Interviewer: What is the target, and where does the binder sit?

Designer: It is an Algoriphagus protein annotated as an outer membrane insertion C-terminal signal, possibly a single domain. The site is a largely hydrophobic face of beta strands and adjoining loops. All structures and binding effects here are computed, not measured.

Interviewer: The target sequence is MKKTLTIFFFLFGLIATAKAQVSAGVDIFSSDTFVTIGTNPDNDLFGEGRISTGGDIGIELMGGYNLIKKQDVNFYLGLGLGVNDDRRGNDFYIGVPFGLLVKPFGGAPNLGLVLEAAPIIPDETDSYFRAGFGFKYTFR

The starting design, a 65-residue helical minibinder, is DSFEKSFRLADALKEVSVEAVKNDNLELAAAAFLVVFFSSDSGDDDDDEVVEELRRLLRELRERQ

Co-folded model of the target and the binder:
Amino acid sequence: MKKTLTIFFFLFGLIATAKAQVSAGVDIFSSDTFVTIGTNPDNDLFGEGRISTGGDIGIELMGGYNLIKKQDVNFYLGLGLGVNDDRRGNDFYIGVPFGLLVKPFGGAPNLGLVLEAAPIIPDETDSYFRAGFGFKYTFR
Amino acid sequence: DSFEKSFRLADALKEVSVEAVKNDNLELAAAAFLVVFFSSDSGDDDDDEVVEELRRLLRELRERQ
Repeated sequence: MKKTLTIFFFLFGLIATAKAQVSAGVDIFSSDTFVTIGTNPDNDLFGEGRISTGGDIGIELMGGYNLIKKQDVNFYLGLGLGVNDDRRGNDFYIGVPFGLLVKPFGGAPNLGLVLEAAPIIPDETDSYFRAGFGFKYTFR
Repeated sequence: DSFEKSFRLADALKEVSVEAVKNDNLELAAAAFLVVFFSSDSGDDDDDEVVEELRRLLRELRERQ
């Protein structure tokens, strides 16, 4: 477990030093709060790993595509796969996130604000709607 | 049921947001997400009212074109 996390972080760091832009951030959703690491969310196609900071441990992987890209805002659509370690054990889910990447400082490409919503479809519980906001910082 | 309610809300928000972004109306796009976020955060089951409000905003946006 700890060795796996170390290897993942090391490989992610190597990708960042090889020219890939890396982002770090936080998502504050109605159902959970995540700390995130991913690629540049302004890319046409981007990816993000999300680690829950709530009482239960959870991990989500999200891939997104910016369907509309403007100077100050992007609209994206994505797909998320996740697992929650809840009071009844692990619960797997699929999400269909969509949202806005807001670039509020015009020519400040490193910082983004995210407004995201997603229907969430767990395998053992009822579907629900997740919405929230986040902050992303992209290292250059 | 719960799936259908979630998808109706998602569809309404998606339509308003896409139309707002296409019209360079960042404020409306952001407002739509915030309305949904605060409605969902309360745990309120009045999603149908939120969907109707979003669809009214969509009609107004299209008419102002």

The first trial puts valine in place of binder Ala10, which touches target Phe98, Pro119 and Phe129, and serine in place of Asp41, which grazes target Ser30. What is the expected effect?

Designer: It is expected to diminish binding. Both positions keep their partners, but binder Lys14 loses target Phe98. The branched valine may crowd a snug spot, though either substitution could be responsible.

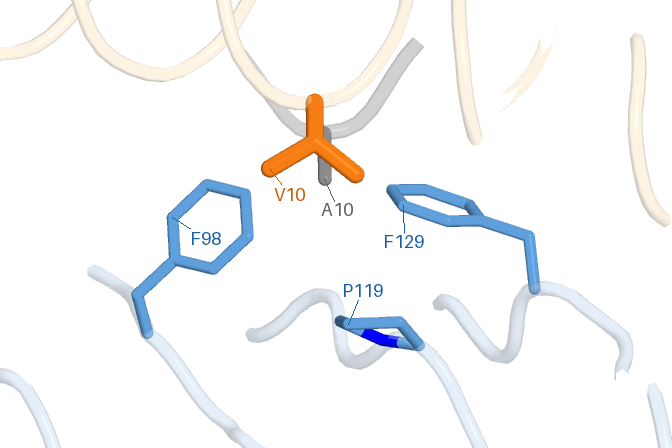
Valine (orange) in place of binder Ala10 (gray), with target Phe98, Pro119 and Phe129 (blue). In every panel, a dashed line is a polar contact in that particular model; a bond that most other predictions lack is treated as absent in the text.

Interviewer: Next come phenylalanine in place of Leu13, which rests on target Phe98, and glutamate in place of Asp24, which forms a salt bridge with target Lys70. Is this a better binder?

Designer: No, it is predicted to be far poorer than the start. With no reliable placement on the target, there are no contacts to explain why.

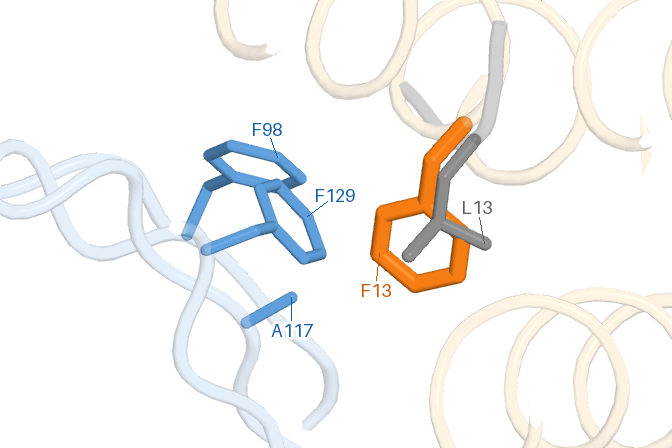
Phenylalanine in place of Leu13, with target Phe98, Ala117 and Phe129.

Interviewer: Take tyrosine in place of Phe3, lysine in place of Leu13 and histidine in place of Phe37. On the target, Phe3 meets Ile121 and Ser127, Leu13 meets Phe98, and Phe37 covers Ala131 and Gly132. How does recognition change?

Designer: Predicted recognition worsens sharply, and no dependable complex emerges. More polar side chains probably pay to shed water against this greasy face.

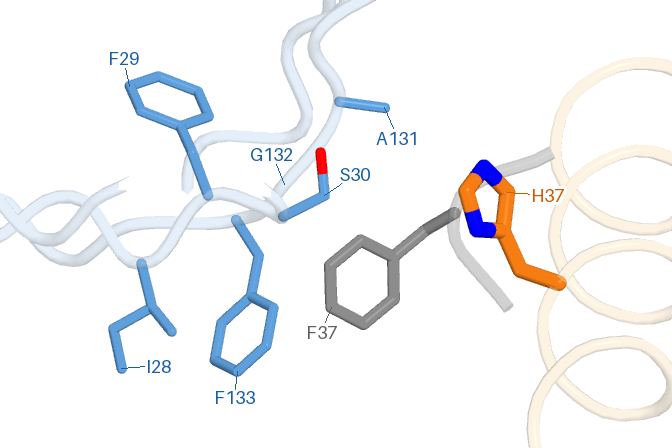
Histidine in place of Phe37, overlaid on the earlier design's pose, with target Ala131, Gly132 and Phe133.

Interviewer: Explain what arginine in place of Ser6, histidine in place of Lys22 and serine in place of Leu34 do. Ser6 skims target Pro119 and Ser127 through Phe129, Lys22 contacts target Ile68, and Leu34 brushes target Leu115.

Designer: They greatly impair modelled binding, leaving the binder's position uncertain. Arginine may not fit, or losing leucine may destabilize the second helix.

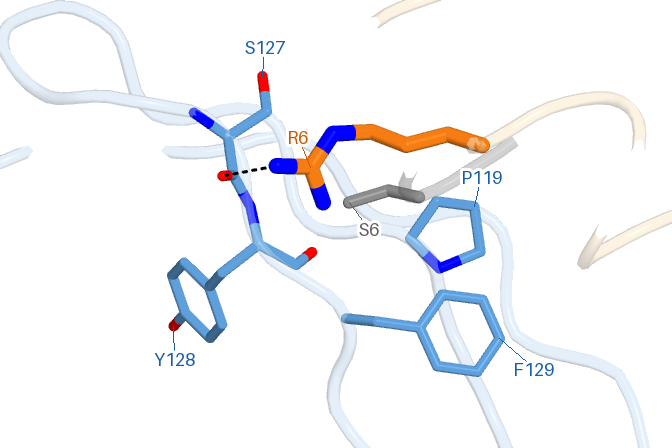
Arginine in place of Ser6, with target Pro119, Ser127, Tyr128 and Phe129.

Interviewer: Now leucine goes in place of Phe7, which has no consistent target contact, and phenylalanine in place of Lys14, which lies against target Phe75 and Phe98. Beneficial, detrimental or neutral?

Designer: Beneficial, by prediction, making this the best design so far. Phe14 keeps both aromatic partners, while binder Val21 trades target Val73 for Phe75. A ring plausibly suits these neighbours better than a charged lysine, though Leu7 may contribute.

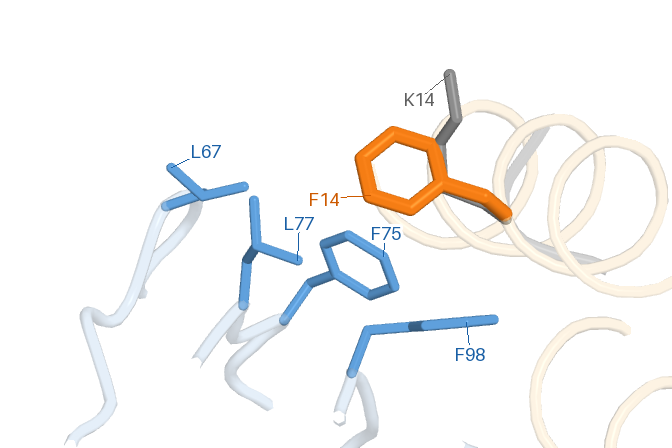
Phenylalanine in place of Lys14, with target Leu67, Phe75, Leu77 and Phe98.

Interviewer: What should we expect from histidine in place of Phe3, tryptophan in place of Leu13 and phenylalanine in place of Leu26? On the target, Phe3 touches Ile121 and Ser127, Leu13 touches Phe98, and Leu26 touches Val73 and Val102.

Designer: Binding is expected to diminish greatly, with no trustworthy arrangement of the pair. The rings may be too bulky for the spaces the leucines fill.

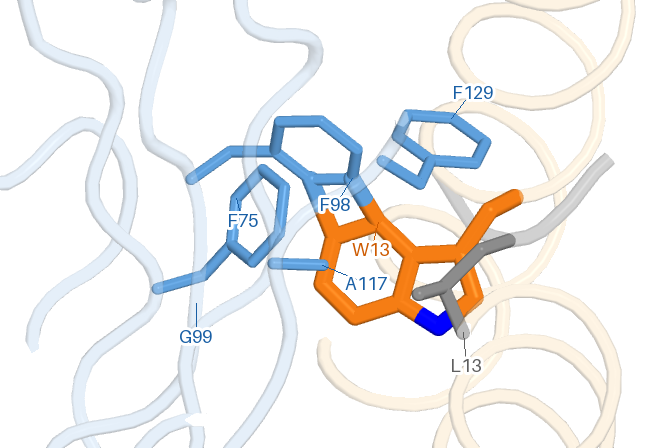
Tryptophan in place of Leu13, with target Phe75, Phe98 and Phe129.

Interviewer: Consider leucine in place of Val18, methionine in place of Phe37 and arginine in place of Asp41. Val18 contacts target Phe75, Phe37 covers target Ala131 through Phe133, and Asp41 just reaches target Ser30. Does this beat the best design so far?

Designer: Yes, it is the better predicted binder, and all three substitutions carry forward. Leu18 adds target Ile68, Met37 covers the same patch, and Arg41 settles against target Ser30. Longer reach at 18 and 41 may explain the gain.

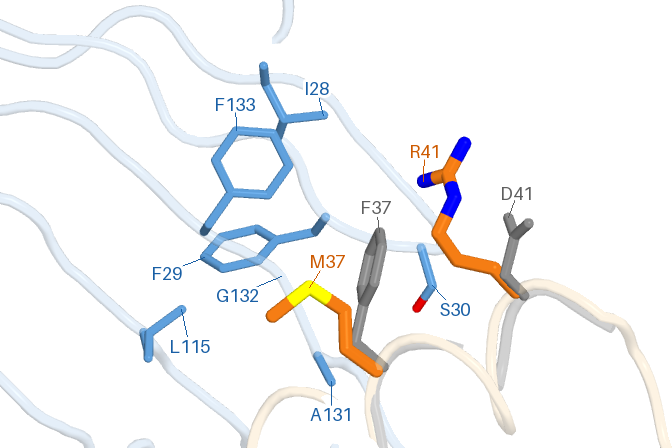
Methionine in place of Phe37 and arginine in place of Asp41, with target Ser30, Ala131, Gly132 and Phe133.

Interviewer: How is recognition altered by tyrosine in place of Phe14, which sits on target Phe75 and Phe98, and arginine in place of Ser17, which grazes that same Phe75?

Designer: Computed recognition becomes far worse, without a credible bound structure. A hydroxyl and a long, charged side chain may be hard to bury among these rings.

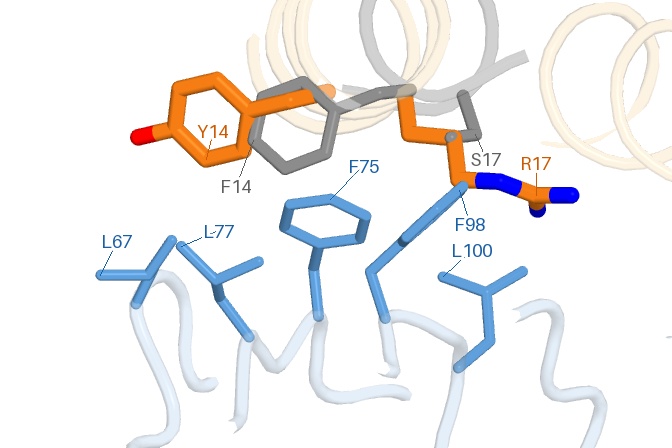
Tyrosine in place of Phe14 and arginine in place of Ser17, with target Phe75, Phe98 and Leu100.

Interviewer: Explain the effect of phenylalanine in place of Leu7, which brushes target Pro119, with isoleucine in place of Leu13, which leans on target Phe98.

Designer: The pair impairs predicted binding. Phe7 finds no lasting partner, while Ile13 touches target Phe98 and Phe129. These contacts do not explain the loss, though isoleucine generally favors helices less than leucine does.

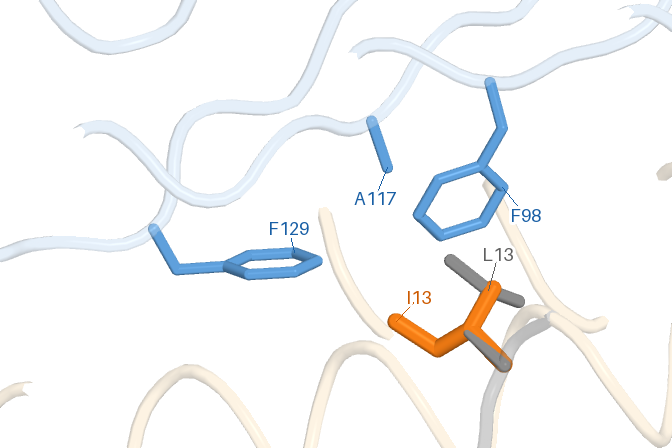
Isoleucine in place of Leu13, with target Phe98, Ala117 and Phe129.

Interviewer: How would you label alanine in place of Ser17, tyrosine in place of Phe33 and phenylalanine in place of Met37? On the target, Ser17 skims Phe75, Phe33 spans Phe98 through Leu100 and Leu115 through Ala117, and Met37 covers Ala131 through Phe133.

Designer: Neutral in the predictions, so none is kept. Ala17 sits closer against target Phe75, Phe37 keeps the same partners, and binder Leu13 gains target Phe129. Tyr33 adds hydrogen bonds to the backbone of target Phe98 and Gly99, which may only repay the cost of burying its hydroxyl.

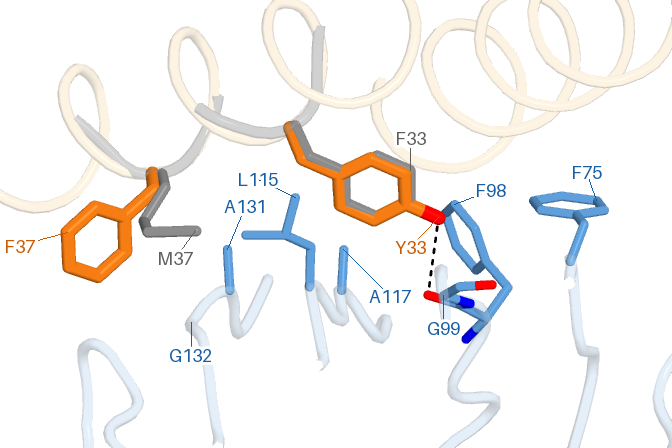
Tyrosine in place of Phe33 and phenylalanine in place of Met37, with target Phe98, Gly99, Ala131 and Gly132.

Interviewer: What is expected of valine in place of Leu18, which touches target Ile68 and Phe75, and tyrosine in place of Asp24, the loop residue paired with target Lys70?

Designer: They are expected to diminish binding. Val18 no longer reaches target Ile68, and Tyr24 lies against the lysine without a salt bridge. Either loss could matter.

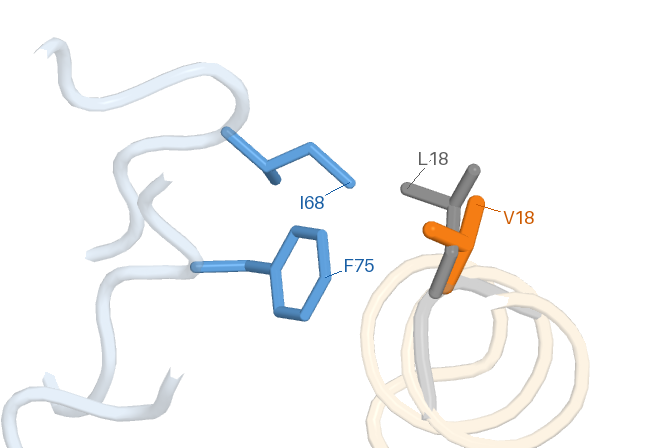
Valine in place of Leu18, with target Ile68 and Phe75.

Interviewer: Then we have glutamine in place of Phe33, which spans the target strands bearing Leu100 and Leu115, and valine in place of Ser40, which lightly touches target Ser30 and Phe129. Is that a better binder?

Designer: Yes, it is predicted to be better, and becomes the best design so far. Gln33 retains only target Leu100 and Leu115, while Val40 and binder Leu13 both engage target Phe129. Nonpolar cover around that ring may outweigh the smaller footprint at 33, but neither substitution is tested alone.

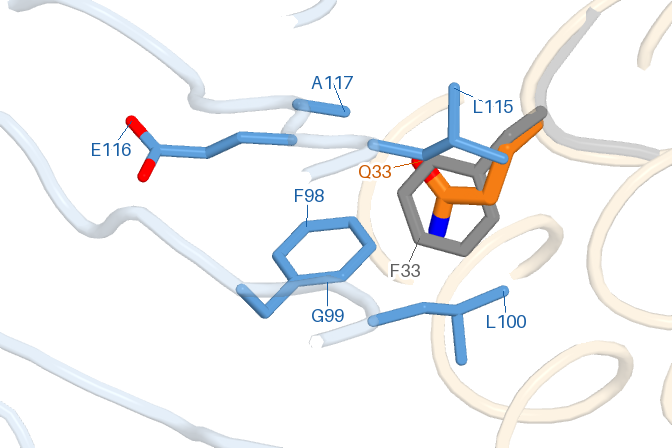
Glutamine in place of Phe33, with target Phe98, Leu100, Leu115 and Ala117.

Interviewer: What happens to recognition with threonine in place of Ser17, now resting on target Phe75, and isoleucine in place of Ala30, which just reaches target Leu100 and Leu115?

Designer: Modelled recognition is essentially unchanged, so neither is kept. Thr17 adds target Leu100, and Ile30 meets target Val102 and Leu115. However, binder Leu26 trades target Val102 for Asp72, and binder Lys22 loses a backbone hydrogen bond to target Lys70. Gains and losses may cancel.

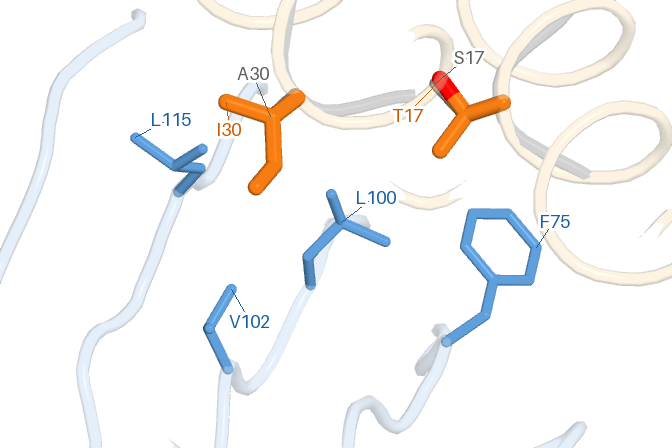
Isoleucine in place of Ala30 and threonine in place of Ser17, with target Phe75, Leu100, Val102 and Leu115.

Interviewer: Explain arginine in place of Phe3, valine in place of Leu26 and isoleucine in place of Ala30. On the target, Phe3 contacts Ile121 and Ser127, Leu26 contacts Val73 and Val102, and Ala30 grazes Leu100 and Leu115.

Designer: They leave predicted binding about the same and are dropped. Arg3 loses target Ile121 and Val26 loses target Val102, but Ile30 covers Val102 and Leu115, perhaps compensating. Binder Leu7 gains target Pro119, binder Leu13 loses target Phe129, and binder Lys22 exchanges its hydrogen bond for contact with target Ile68.

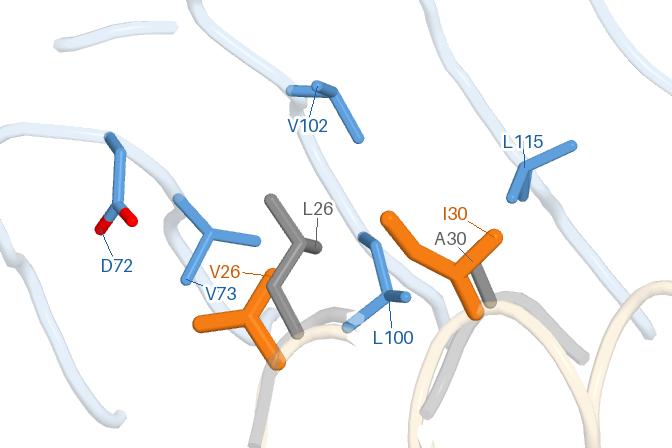
Valine in place of Leu26 and isoleucine in place of Ala30, with target Val73, Val102 and Leu115.

Interviewer: Which label fits isoleucine in place of Ser17, leucine in place of Ala29 and valine in place of Gln33? Ser17 touches target Phe75, the other two touch target Leu100, and Gln33 also meets target Leu115.

Designer: Strongly detrimental, by prediction, and the binder finds no convincing position. Larger side chains at 17 and 29 may hold the helices off the strands.

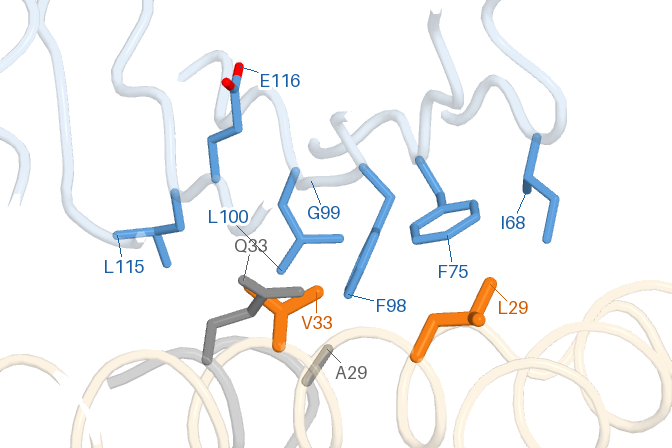
Valine in place of Gln33 and leucine in place of Ala29, with target Phe75, Leu100 and Leu115.

Interviewer: What is the expected effect of glutamate in place of Asp24, the partner of target Lys70, and alanine in place of Val36, which rests on target Phe129?

Designer: Binding is expected to diminish. Glu24 preserves the salt bridge, but binder Lys22 loses its backbone hydrogen bond to that lysine, and Ala36 only skims target Phe129 and Ala131. Thinner packing or a shifted loop could be the cause.

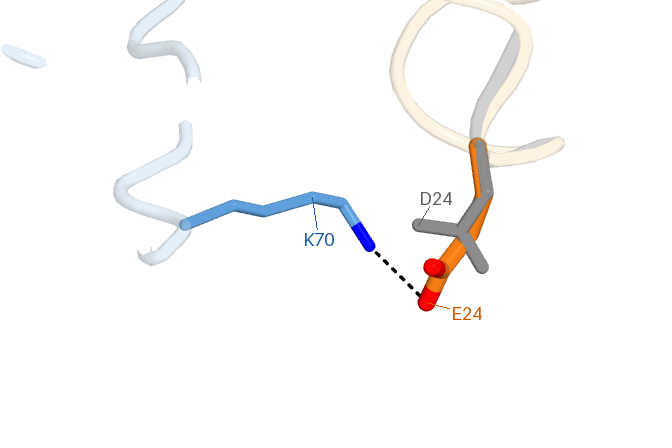
Glutamate in place of Asp24, with target Lys70.

Interviewer: Which design comes out best overall?

Designer: The one carrying Leu7, Phe14, Leu18, Gln33, Met37, Val40 and Arg41. It is predicted to bind far better than the start, with a confidently modelled interface. Its sequence is DSFEKSLRLADALFEVSLEAVKNDNLELAAAAQLVVMFSVRSGDDDDDEVVEELRRLLRELRERQ

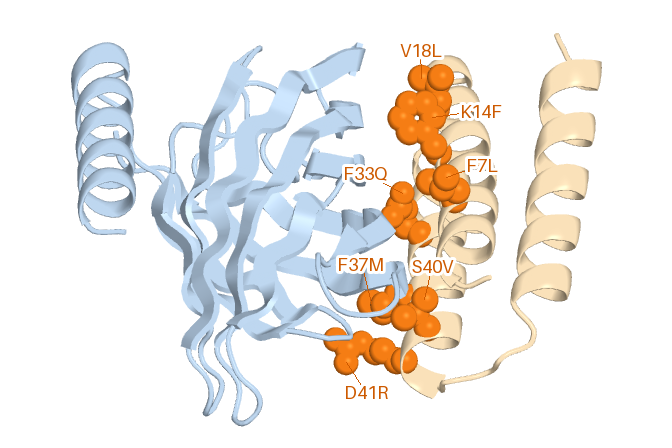
The final complex, with the target pale blue, the binder pale orange and side chains that differ from the start as orange spheres.

Interviewer: So what does this target want from a binder?

Designer: The predictions favor nonpolar side chains sized to fit its exposed rings. On the first helix, that means aromatic Phe14 against target Phe75 and Phe98, Leu18 reaching target Ile68, and small Ala10 with Leu13 over target Phe98 and Phe129. On the second, Val36 and Val40 cover target Phe129, and Met37 lies over target Ala131 and Gly132. Position 33 need not be aromatic, at least alongside Val40.

At the edges, they favor Asp24 pairing with target Lys70, and Arg41 hydrogen bonding to the backbone of target Phe29. They disfavor designs that replace Leu13, put large side chains at 6, 17 or 29, or trim 18 or 36. Because these substitutions come in combinations, each position's share remains an inference.